Target, a DUF3791 domain-containing protein from Selenobaculum gbiensis: MADMMDIMKISHHKAQKLMQRWIQRKFIPRQCFYYRYQGMFIGIDNTEGECFVENFKDLRTCLDWCHGIFEISELDEYKRQYRLGDDSIA

Starting nanobody (VHH), numbered sequentially along the chain: QVQLVESGGALVQPGGSLRLSCAASGFTVSSSVMRWYRQAPGKEREWVAGMLAAANVTSYEDSVKGRFTISRDDARNTVYLQMNSLKPEDTAVYYCNVFLGIDYWGQGTQVTVSS

The predicted pose of the binder on its target:
Amino acid sequence: MADMMDIMKISHHKAQKLMQRWIQRKFIPRQCFYYRYQGMFIGIDNTEGECFVENFKDLRTCLDWCHGIFEISELDEYKRQYRLGDDSIA
Amino acid sequence: QVQLVESGGALVQPGGSLRLSCAASGFTVSSSVMRWYRQAPGKEREWVAGMLAAANVTSYEDSVKGRFTISRDDARNTVYLQMNSLKPEDTAVYYCNVFLGIDYWGQGTQVTVSS
């Protein structure tokens, strides 16, 4: 794996095709992607080949998740520690 | 422990309809990629349909598009396969699948389409 992971921004259309390929057990690149849809940021983490998908209200949280800064189970702790005073996360 | 239990398989006439269920436990359907497979006698197991619920993405094998619909009920942690316009070539054991580091399978439910 690369020492610094790049996260690829993709369109909603490309994301749908990517996830359809995953559903069909077809190859998708071992990296993280994100896209914007209906006011949310959706991350697709395939860095380990399992294609985890999570949605977030703001881009910073989505990118930090993709970079492995926190696991989804730690989201509330992450927000308290890194987003102190931020009540408007979208 | 991950468990998948299929039900709803039956004998049905060509052109008929059938709804299969896959009751899941040990994981959350809405956070997973759920797939249906089928296996006819003497043939390899083949993928039929799948759903990535977190992004509302579905996909279907070409021969079932427009006839089969995958759906879910999050409150019951259950995935469905609605099968319409059934044909004799749809006869198979239908399996539910999830990949969580390894593949998990149910025991299957028999669908037979015959006059």
């Amino acid at each position: 794996m690369a020492d610094m992971m790049d996260i690829m921004k993709i369109s909603h259309h490309k994301a749908q095709k990517l996830m359809q390929r995953w559903i069909q057990r077809k190859f998708i690149p071992r990296q993280c992607f994100y896209y914007r849809y209906q006011g949310m940021f959706i991350g697709i983490d395939n860095t380990e080949g399992e294609c985890f998908v999570e949605n977030f209200k703001d881009l910073r949280t989505c990118l930090d998740w993709c970079h492995g800064i926190f696991e989804i189970s730690e989201l509330d702790e992450y927000k308290r520690q890194y987003r102190l005073g931020d009540d408007s996360i979208a | 422990q991950v468990q998948l239990v299929e039900s709803g398989g039956a004998l049905v006439q060509p052109g008929g309809s059938l709804r299969l269920s896959c009751a899941a436990s040990g994981f959350t359907v809405s956070s997973s990629v759920m797939r249906w497979y089928r296996q006819a006698p003497g043939k390899e197991r083949e993928w039929v349909a799948g759903m990535l619920a977190a992004a509302n993405v579905t996909s279907y094998e070409d021969s079932v598009k427009g006839r089969f619909t995958i759906s879910r009920d999050d409150a019951r942690n259950t995935v469905y396969l609605q099968m319409n316009s059934l044909k004799p070539e749809d006869t198979a054991v239908y399996y539910c699948n999830v990949f969580l580091g390894i593949d998990y399978w149910g025991q299957g439910t028999q669908v037979t389409v015959s006059s």

All structures and binding outcomes here were computed, and none was checked by experiment.

## Candidate 1

Mutating binder Arg35 to Gln, in CDR1, lowered predicted affinity sharply. Arg35 had hydrogen-bonded to the backbone of target Trp22 and Ile23 and rested against target Arg25, despite their like charges. Glutamine may have been too short to reach that backbone, but the complex could not be modelled reliably. The starting design remained the baseline.

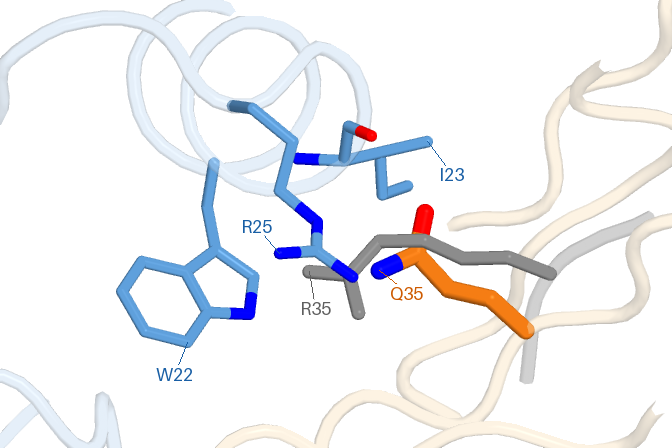
Arg35 to Gln near target Trp22, Ile23 and Arg25, with the old side chain in gray, the new one in orange and target residues in blue. The close-ups each come from a single predicted structure, whose polar contacts are dashed; the text goes by what most predictions agree on, which may be fewer bonds.

## Candidate 2

With binder Arg35 changed to Lys, the design was expected to be a much weaker binder, and its placement on the target was uncertain. Lysine kept the positive charge, which suggested that charge alone was insufficient. Arginine's flat guanidinium group can donate several hydrogen bonds and stack against another arginine.

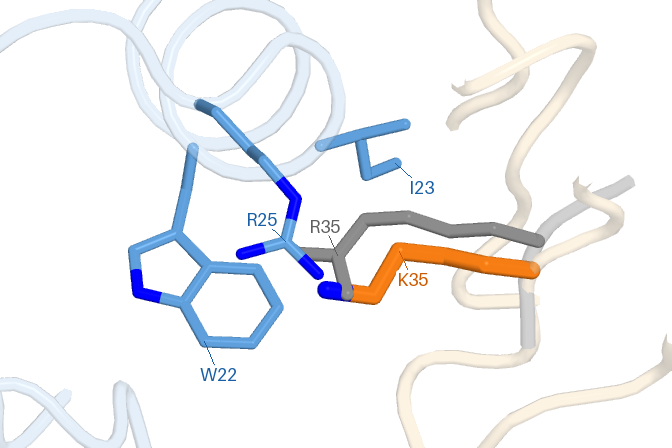
Arg35 to Lys beside target Trp22, Ile23 and Arg25.

## Candidate 3

Binder Thr58 to Ser in CDR2, together with Asp103 to Ser in CDR3, was predicted to be very damaging. Thr58 had bonded to target Gln20 through its backbone, which serine could in principle also do. Asp103 had formed a salt bridge with target Arg25, which serine could not. No trustworthy complex emerged, and the two effects were not separated.

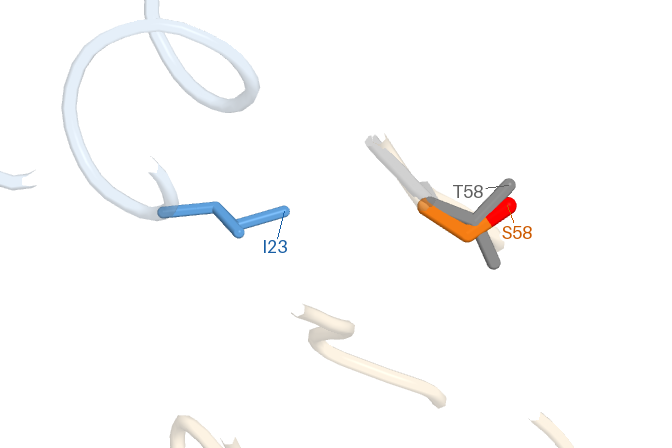
Thr58 to Ser laid onto the baseline's pose, with target Ile23.

## Candidate 4

Predicted affinity decreased when binder Leu52, in CDR2, became Ser. Leucine had sat against a hydrophobic patch formed by target Met19, Ile23 and Val53. A small polar side chain probably covered it poorly, although the model was too uncertain to show new contacts.

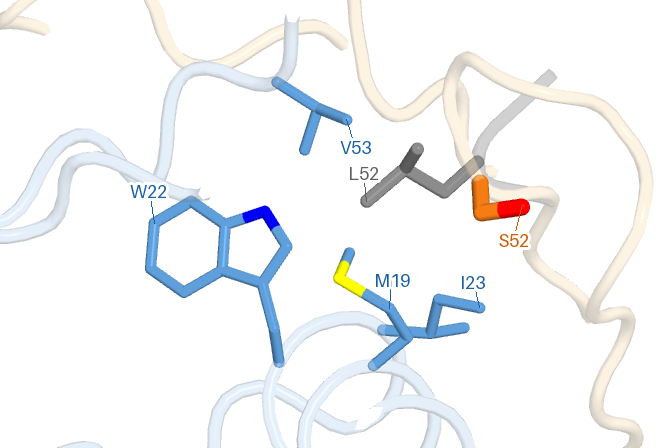
Leu52 to Ser among target Met19, Trp22, Ile23 and Val53.

## Candidate 5

Binder Arg35 to Asn was expected to reduce affinity greatly, and gave no dependable binding geometry. Asparagine can donate hydrogen bonds but is shorter even than glutamine, so it probably could not reach the backbone of target Trp22 and Ile23.

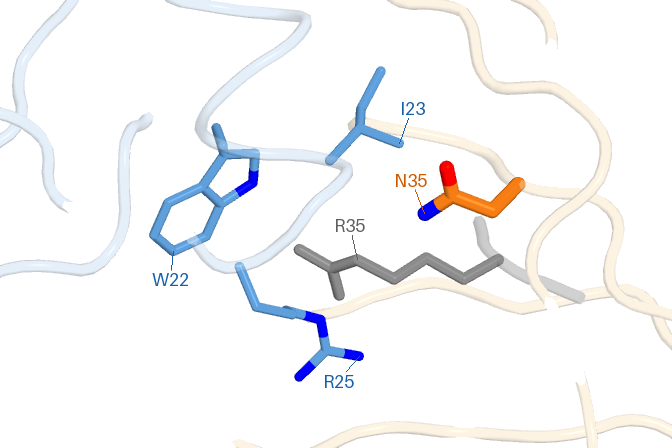
Arg35 to Asn with target Trp22, Ile23 and Arg25.

## Candidate 6

Combining binder Val57 to Tyr in CDR2 with Asp103 to Ala gave lower predicted affinity. Val57 had touched target Met19, Gln20 and Ile23, where a large ring might have been hard to accommodate, and alanine removed the charge that paired with target Arg25. Either could have been responsible, and the binding mode was unresolved.

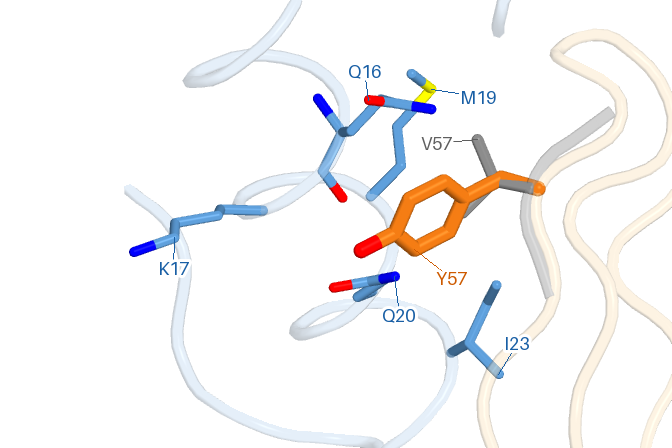
Val57 to Tyr laid onto the baseline's pose, near target Gln16, Lys17, Met19, Gln20 and Ile23.

## Candidate 7

On its own, binder Asp103 to Tyr caused a large decrease in predicted affinity. The nanobody could not be placed with confidence, but tyrosine necessarily gave up the salt bridge to target Arg25. This single mutation suggested that the site needed an acidic side chain.

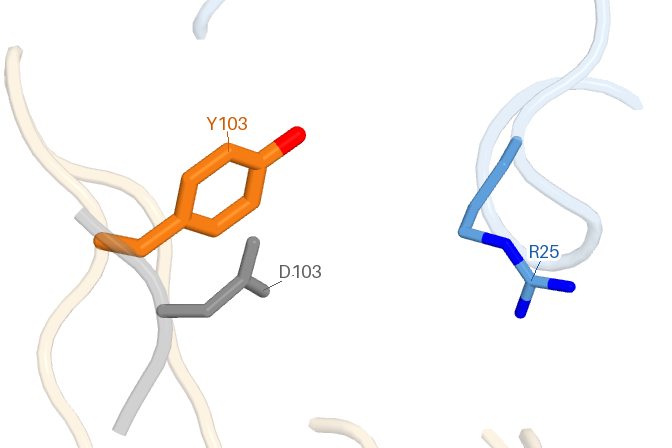
Asp103 to Tyr next to target Arg25.

## Candidate 8

Replacing binder Arg35 with Tyr was predicted to be highly damaging and left the complex ill-defined. Tyrosine offered bulk and a flat surface, but its lone hydroxyl on a rigid ring was probably a poor substitute for arginine's bonds to the target backbone at Trp22 and Ile23.

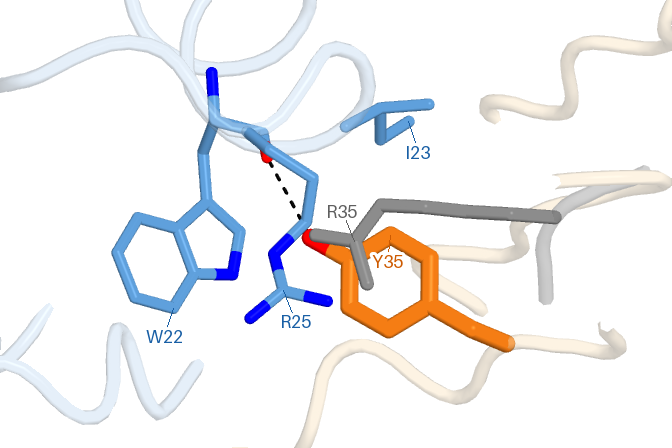
Arg35 to Tyr facing target Trp22, Ile23 and Arg25.

## Candidate 9

The binder mutations Arg35 to Ser and Ala54 to Tyr together made predicted affinity far lower, with no reliable structure to inspect. Ala54, in CDR2, had lain against target Val53, and tyrosine might have crowded it. Since every earlier replacement of Arg35 had also fared badly, this result said little about position 54.

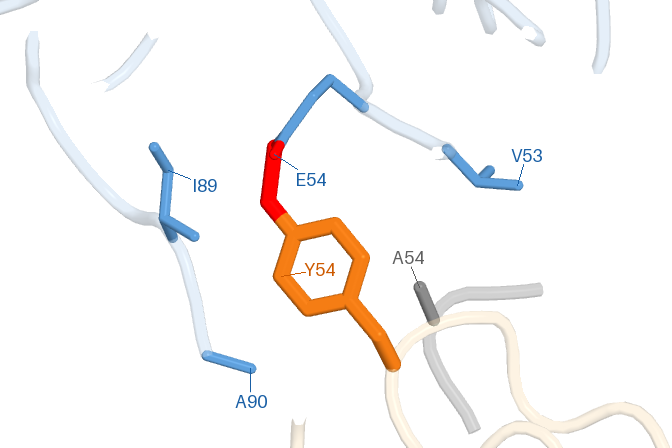
Ala54 to Tyr near target Val53, Glu54, Ile89 and Ala90.

## Candidate 10

Binder Leu52 to Asp was expected to reduce affinity. Aspartate kept contact with target Met19 but lost Ile23 and Val53, and binder Ala55 also lost Met19. A new hydrogen bond from framework Trp47 to the backbone of target Ile23 apparently did not compensate for placing a charge on a hydrophobic patch. The starting design was still the baseline.

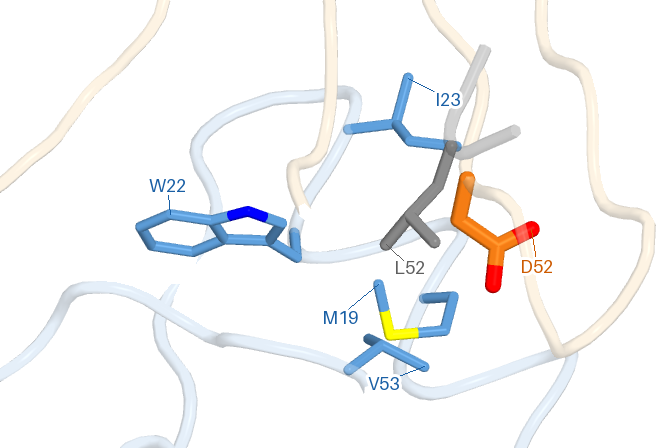
Leu52 to Asp with target Met19, Trp22, Ile23 and Val53.

## Candidate 11

Binder Thr28 to Leu in CDR1, paired with Phe99 to Glu in CDR3, was expected to enhance affinity. Phe99 had only grazed target Arg25 and Glu50, whereas glutamate formed a salt bridge with Arg25. Position 28 made no consistent target contact before or after. The salt bridge was therefore the likelier explanation, though neither mutation was tested alone. Both entered the baseline.

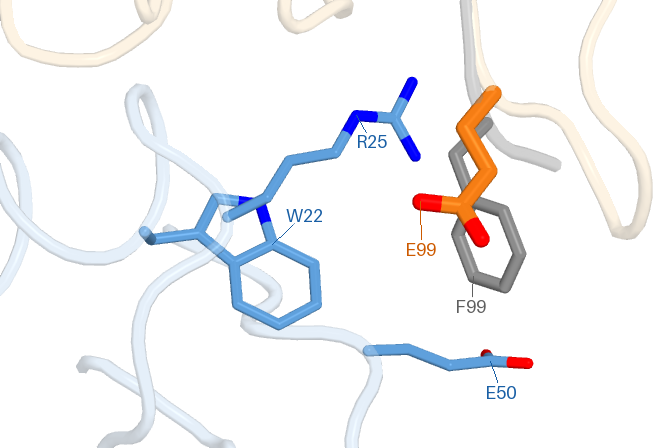
Phe99 to Glu near target Trp22, Arg25 and Glu50.

## Candidate 12

Predicted affinity increased when binder Val33, in CDR1, was mutated to Thr. In the baseline, valine had made only marginal contact with target Trp22 and Ile23. Threonine, similar in shape but carrying a hydroxyl, both rested against Trp22 and hydrogen-bonded to it, which plausibly explained the gain. Binder Trp47 also bonded to the backbone of target Ile23. Thr33 was carried forward.

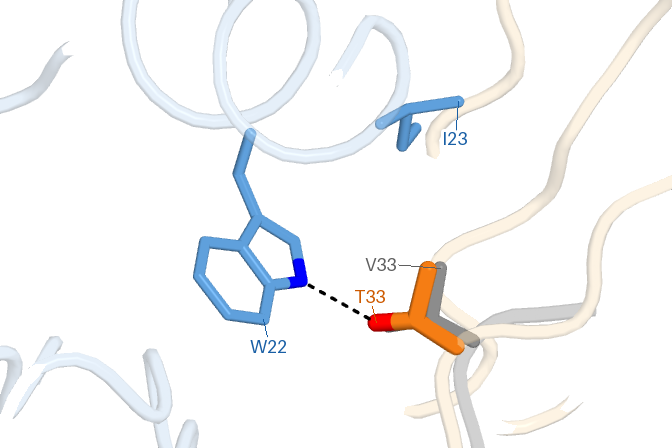
Val33 to Thr beside target Trp22 and Ile23.

## Candidate 13

Binder Leu52 to Val was predicted to be advantageous. Valine preserved the contacts with target Met19, Ile23 and Val53, and binder Ala54 gained contact with target Glu54. Meanwhile, binder Trp47 lost its hydrogen bond to target Ile23, and binder Val57 no longer touched that residue. The shorter side chain may have let CDR2 settle closer to the target strand. This became the baseline.

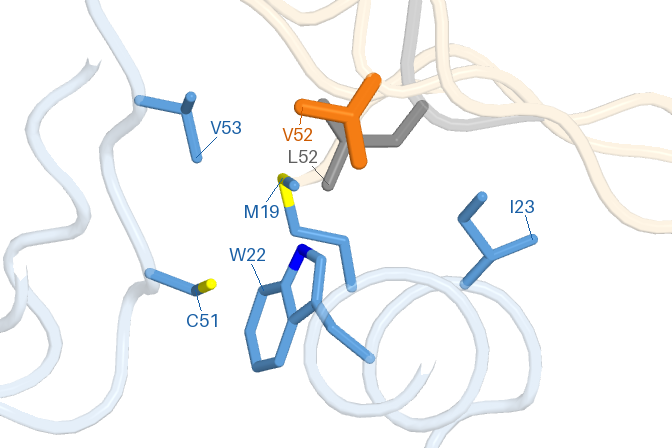
Leu52 to Val among target Met19, Trp22, Ile23, Cys51 and Val53.

## Candidate 14

Changing binder Val52 to Met gave what was expected to be a weaker binder. Methionine still touched target Met19 and Ile23 but traded Val53 for Trp22, while binder Ala54 lost target Glu54. Hydrophobicity alone seemed insufficient, with the longer chain perhaps holding CDR2 away from the strand. Val52 was retained.

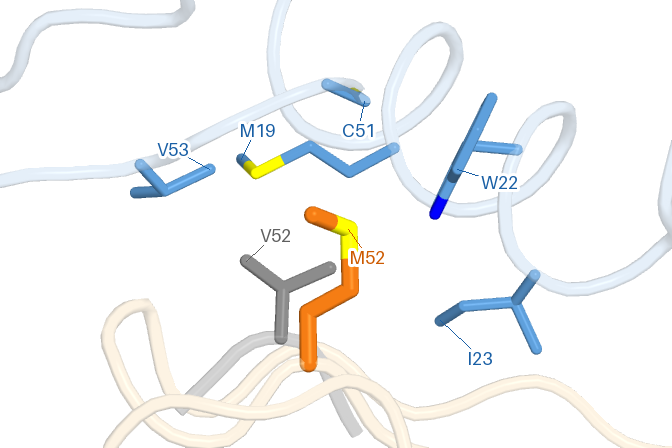
Val52 to Met with target Met19, Trp22, Ile23, Cys51 and Val53.

## Candidate 15

Binder Ser59 to Asp, in CDR2, was predicted to be tolerated, leaving affinity about the same. Like serine, aspartate lay against target Gln20 and Ile23 and hydrogen-bonded to Gln24. The added charge found no new partner, and the baseline kept Ser59.

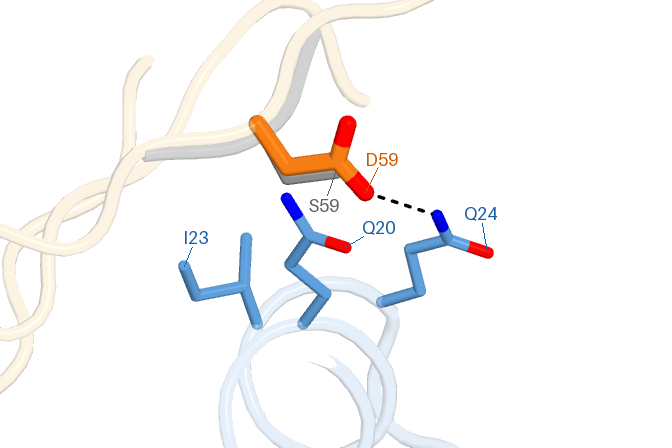
Ser59 to Asp near target Gln20, Ile23 and Gln24.

## Candidate 16

Predicted affinity fell steeply with binder Val52 to Ala. Alanine reached only target Met19, leaving Ile23 and Val53. Binder Thr33 lost its hydrogen bond to target Trp22, and binder Ala54 lost both its contact with target Glu54 and its backbone bond to Asn55. Binder Ser31 gained hydrogen bonds to the target Val53 backbone and Thr33 touched Ile23, but these apparently could not offset an underfilled patch. The baseline was unchanged.

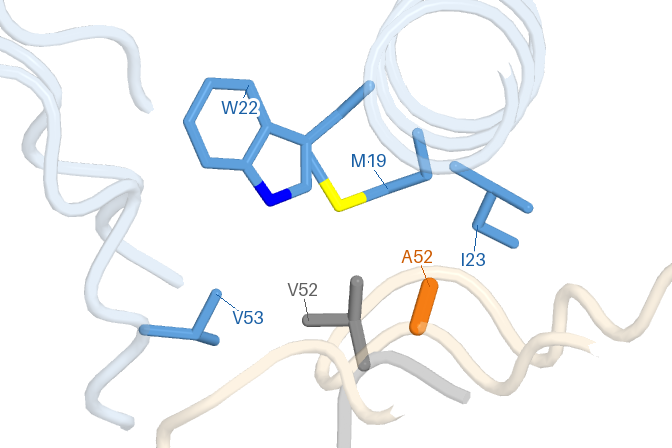
Val52 to Ala among target Met19, Trp22, Ile23 and Val53.

## Candidate 17

Binder Val52 to His together with Ala54 to Glu was expected to reduce affinity severely. Histidine touched target Met19 and Val53 but lost Ile23. The new glutamate kept target Val53 but lost target Glu54 and the backbone bond to Asn55. A polar ring on the hydrophobic patch and repulsion between the two glutamates were both plausible causes. Neither mutation was kept.

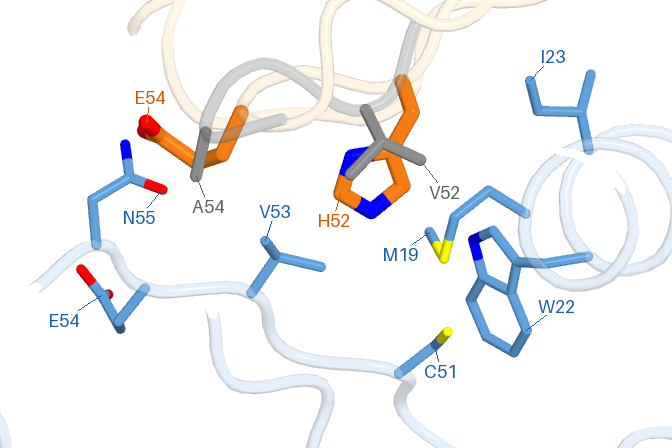
Val52 to His and Ala54 to Glu with target Met19, Trp22, Ile23, Cys51, Val53, Glu54 and Asn55.

## The resulting design

Candidate 13 was the best overall, carrying Thr28 to Leu, Val33 to Thr, Leu52 to Val and Phe99 to Glu. Its interface was modelled with confidence, and its predicted affinity was far higher than the starting design's.

Its sequence: QVQLVESGGALVQPGGSLRLSCAASGFLVSSSTMRWYRQAPGKEREWVAGMVAAANVTSYEDSVKGRFTISRDDARNTVYLQMNSLKPEDTAVYYCNVELGIDYWGQGTQVTVSS

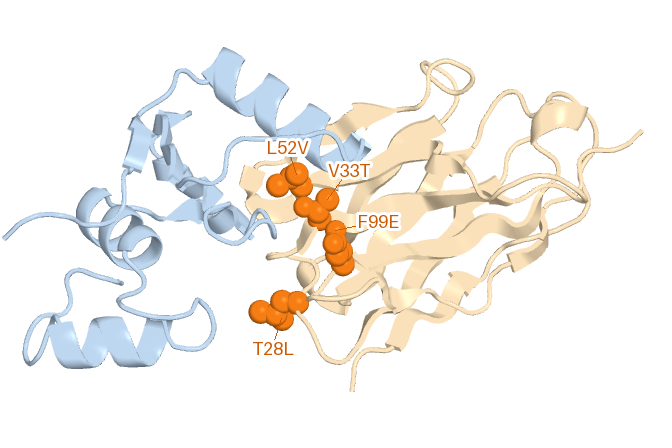
The whole final complex, with the target in pale blue, the binder in pale orange and side chains that differ from the start as orange spheres.

## What the predictions favored

Around target Arg25, the predictions favored acidic and hydrogen-bonding partners. Binder Glu99 and Asp103 formed salt bridges with it, and binder Tyr37 and Asn97 added hydrogen bonds. Binder Arg35 was best left alone despite the neighboring like charge, probably because of its bonds to the backbone of target Trp22 and Ile23. Target Trp22 also suited a small hydroxyl-bearing partner, binder Thr33.

The patch of target Met19, Ile23 and Val53 favored a compact, branched hydrophobic residue at binder position 52, with valine ahead of leucine. Nearby, binder Ala54 fitted against the target strand, though its replacements were never tested alone. Binder position 59 accepted either serine or aspartate as a hydrogen-bond partner for target Gln24.

The changes to avoid, on these predictions, were replacing Arg35, removing the acid at position 103, and making position 52 tiny, long, polar or charged.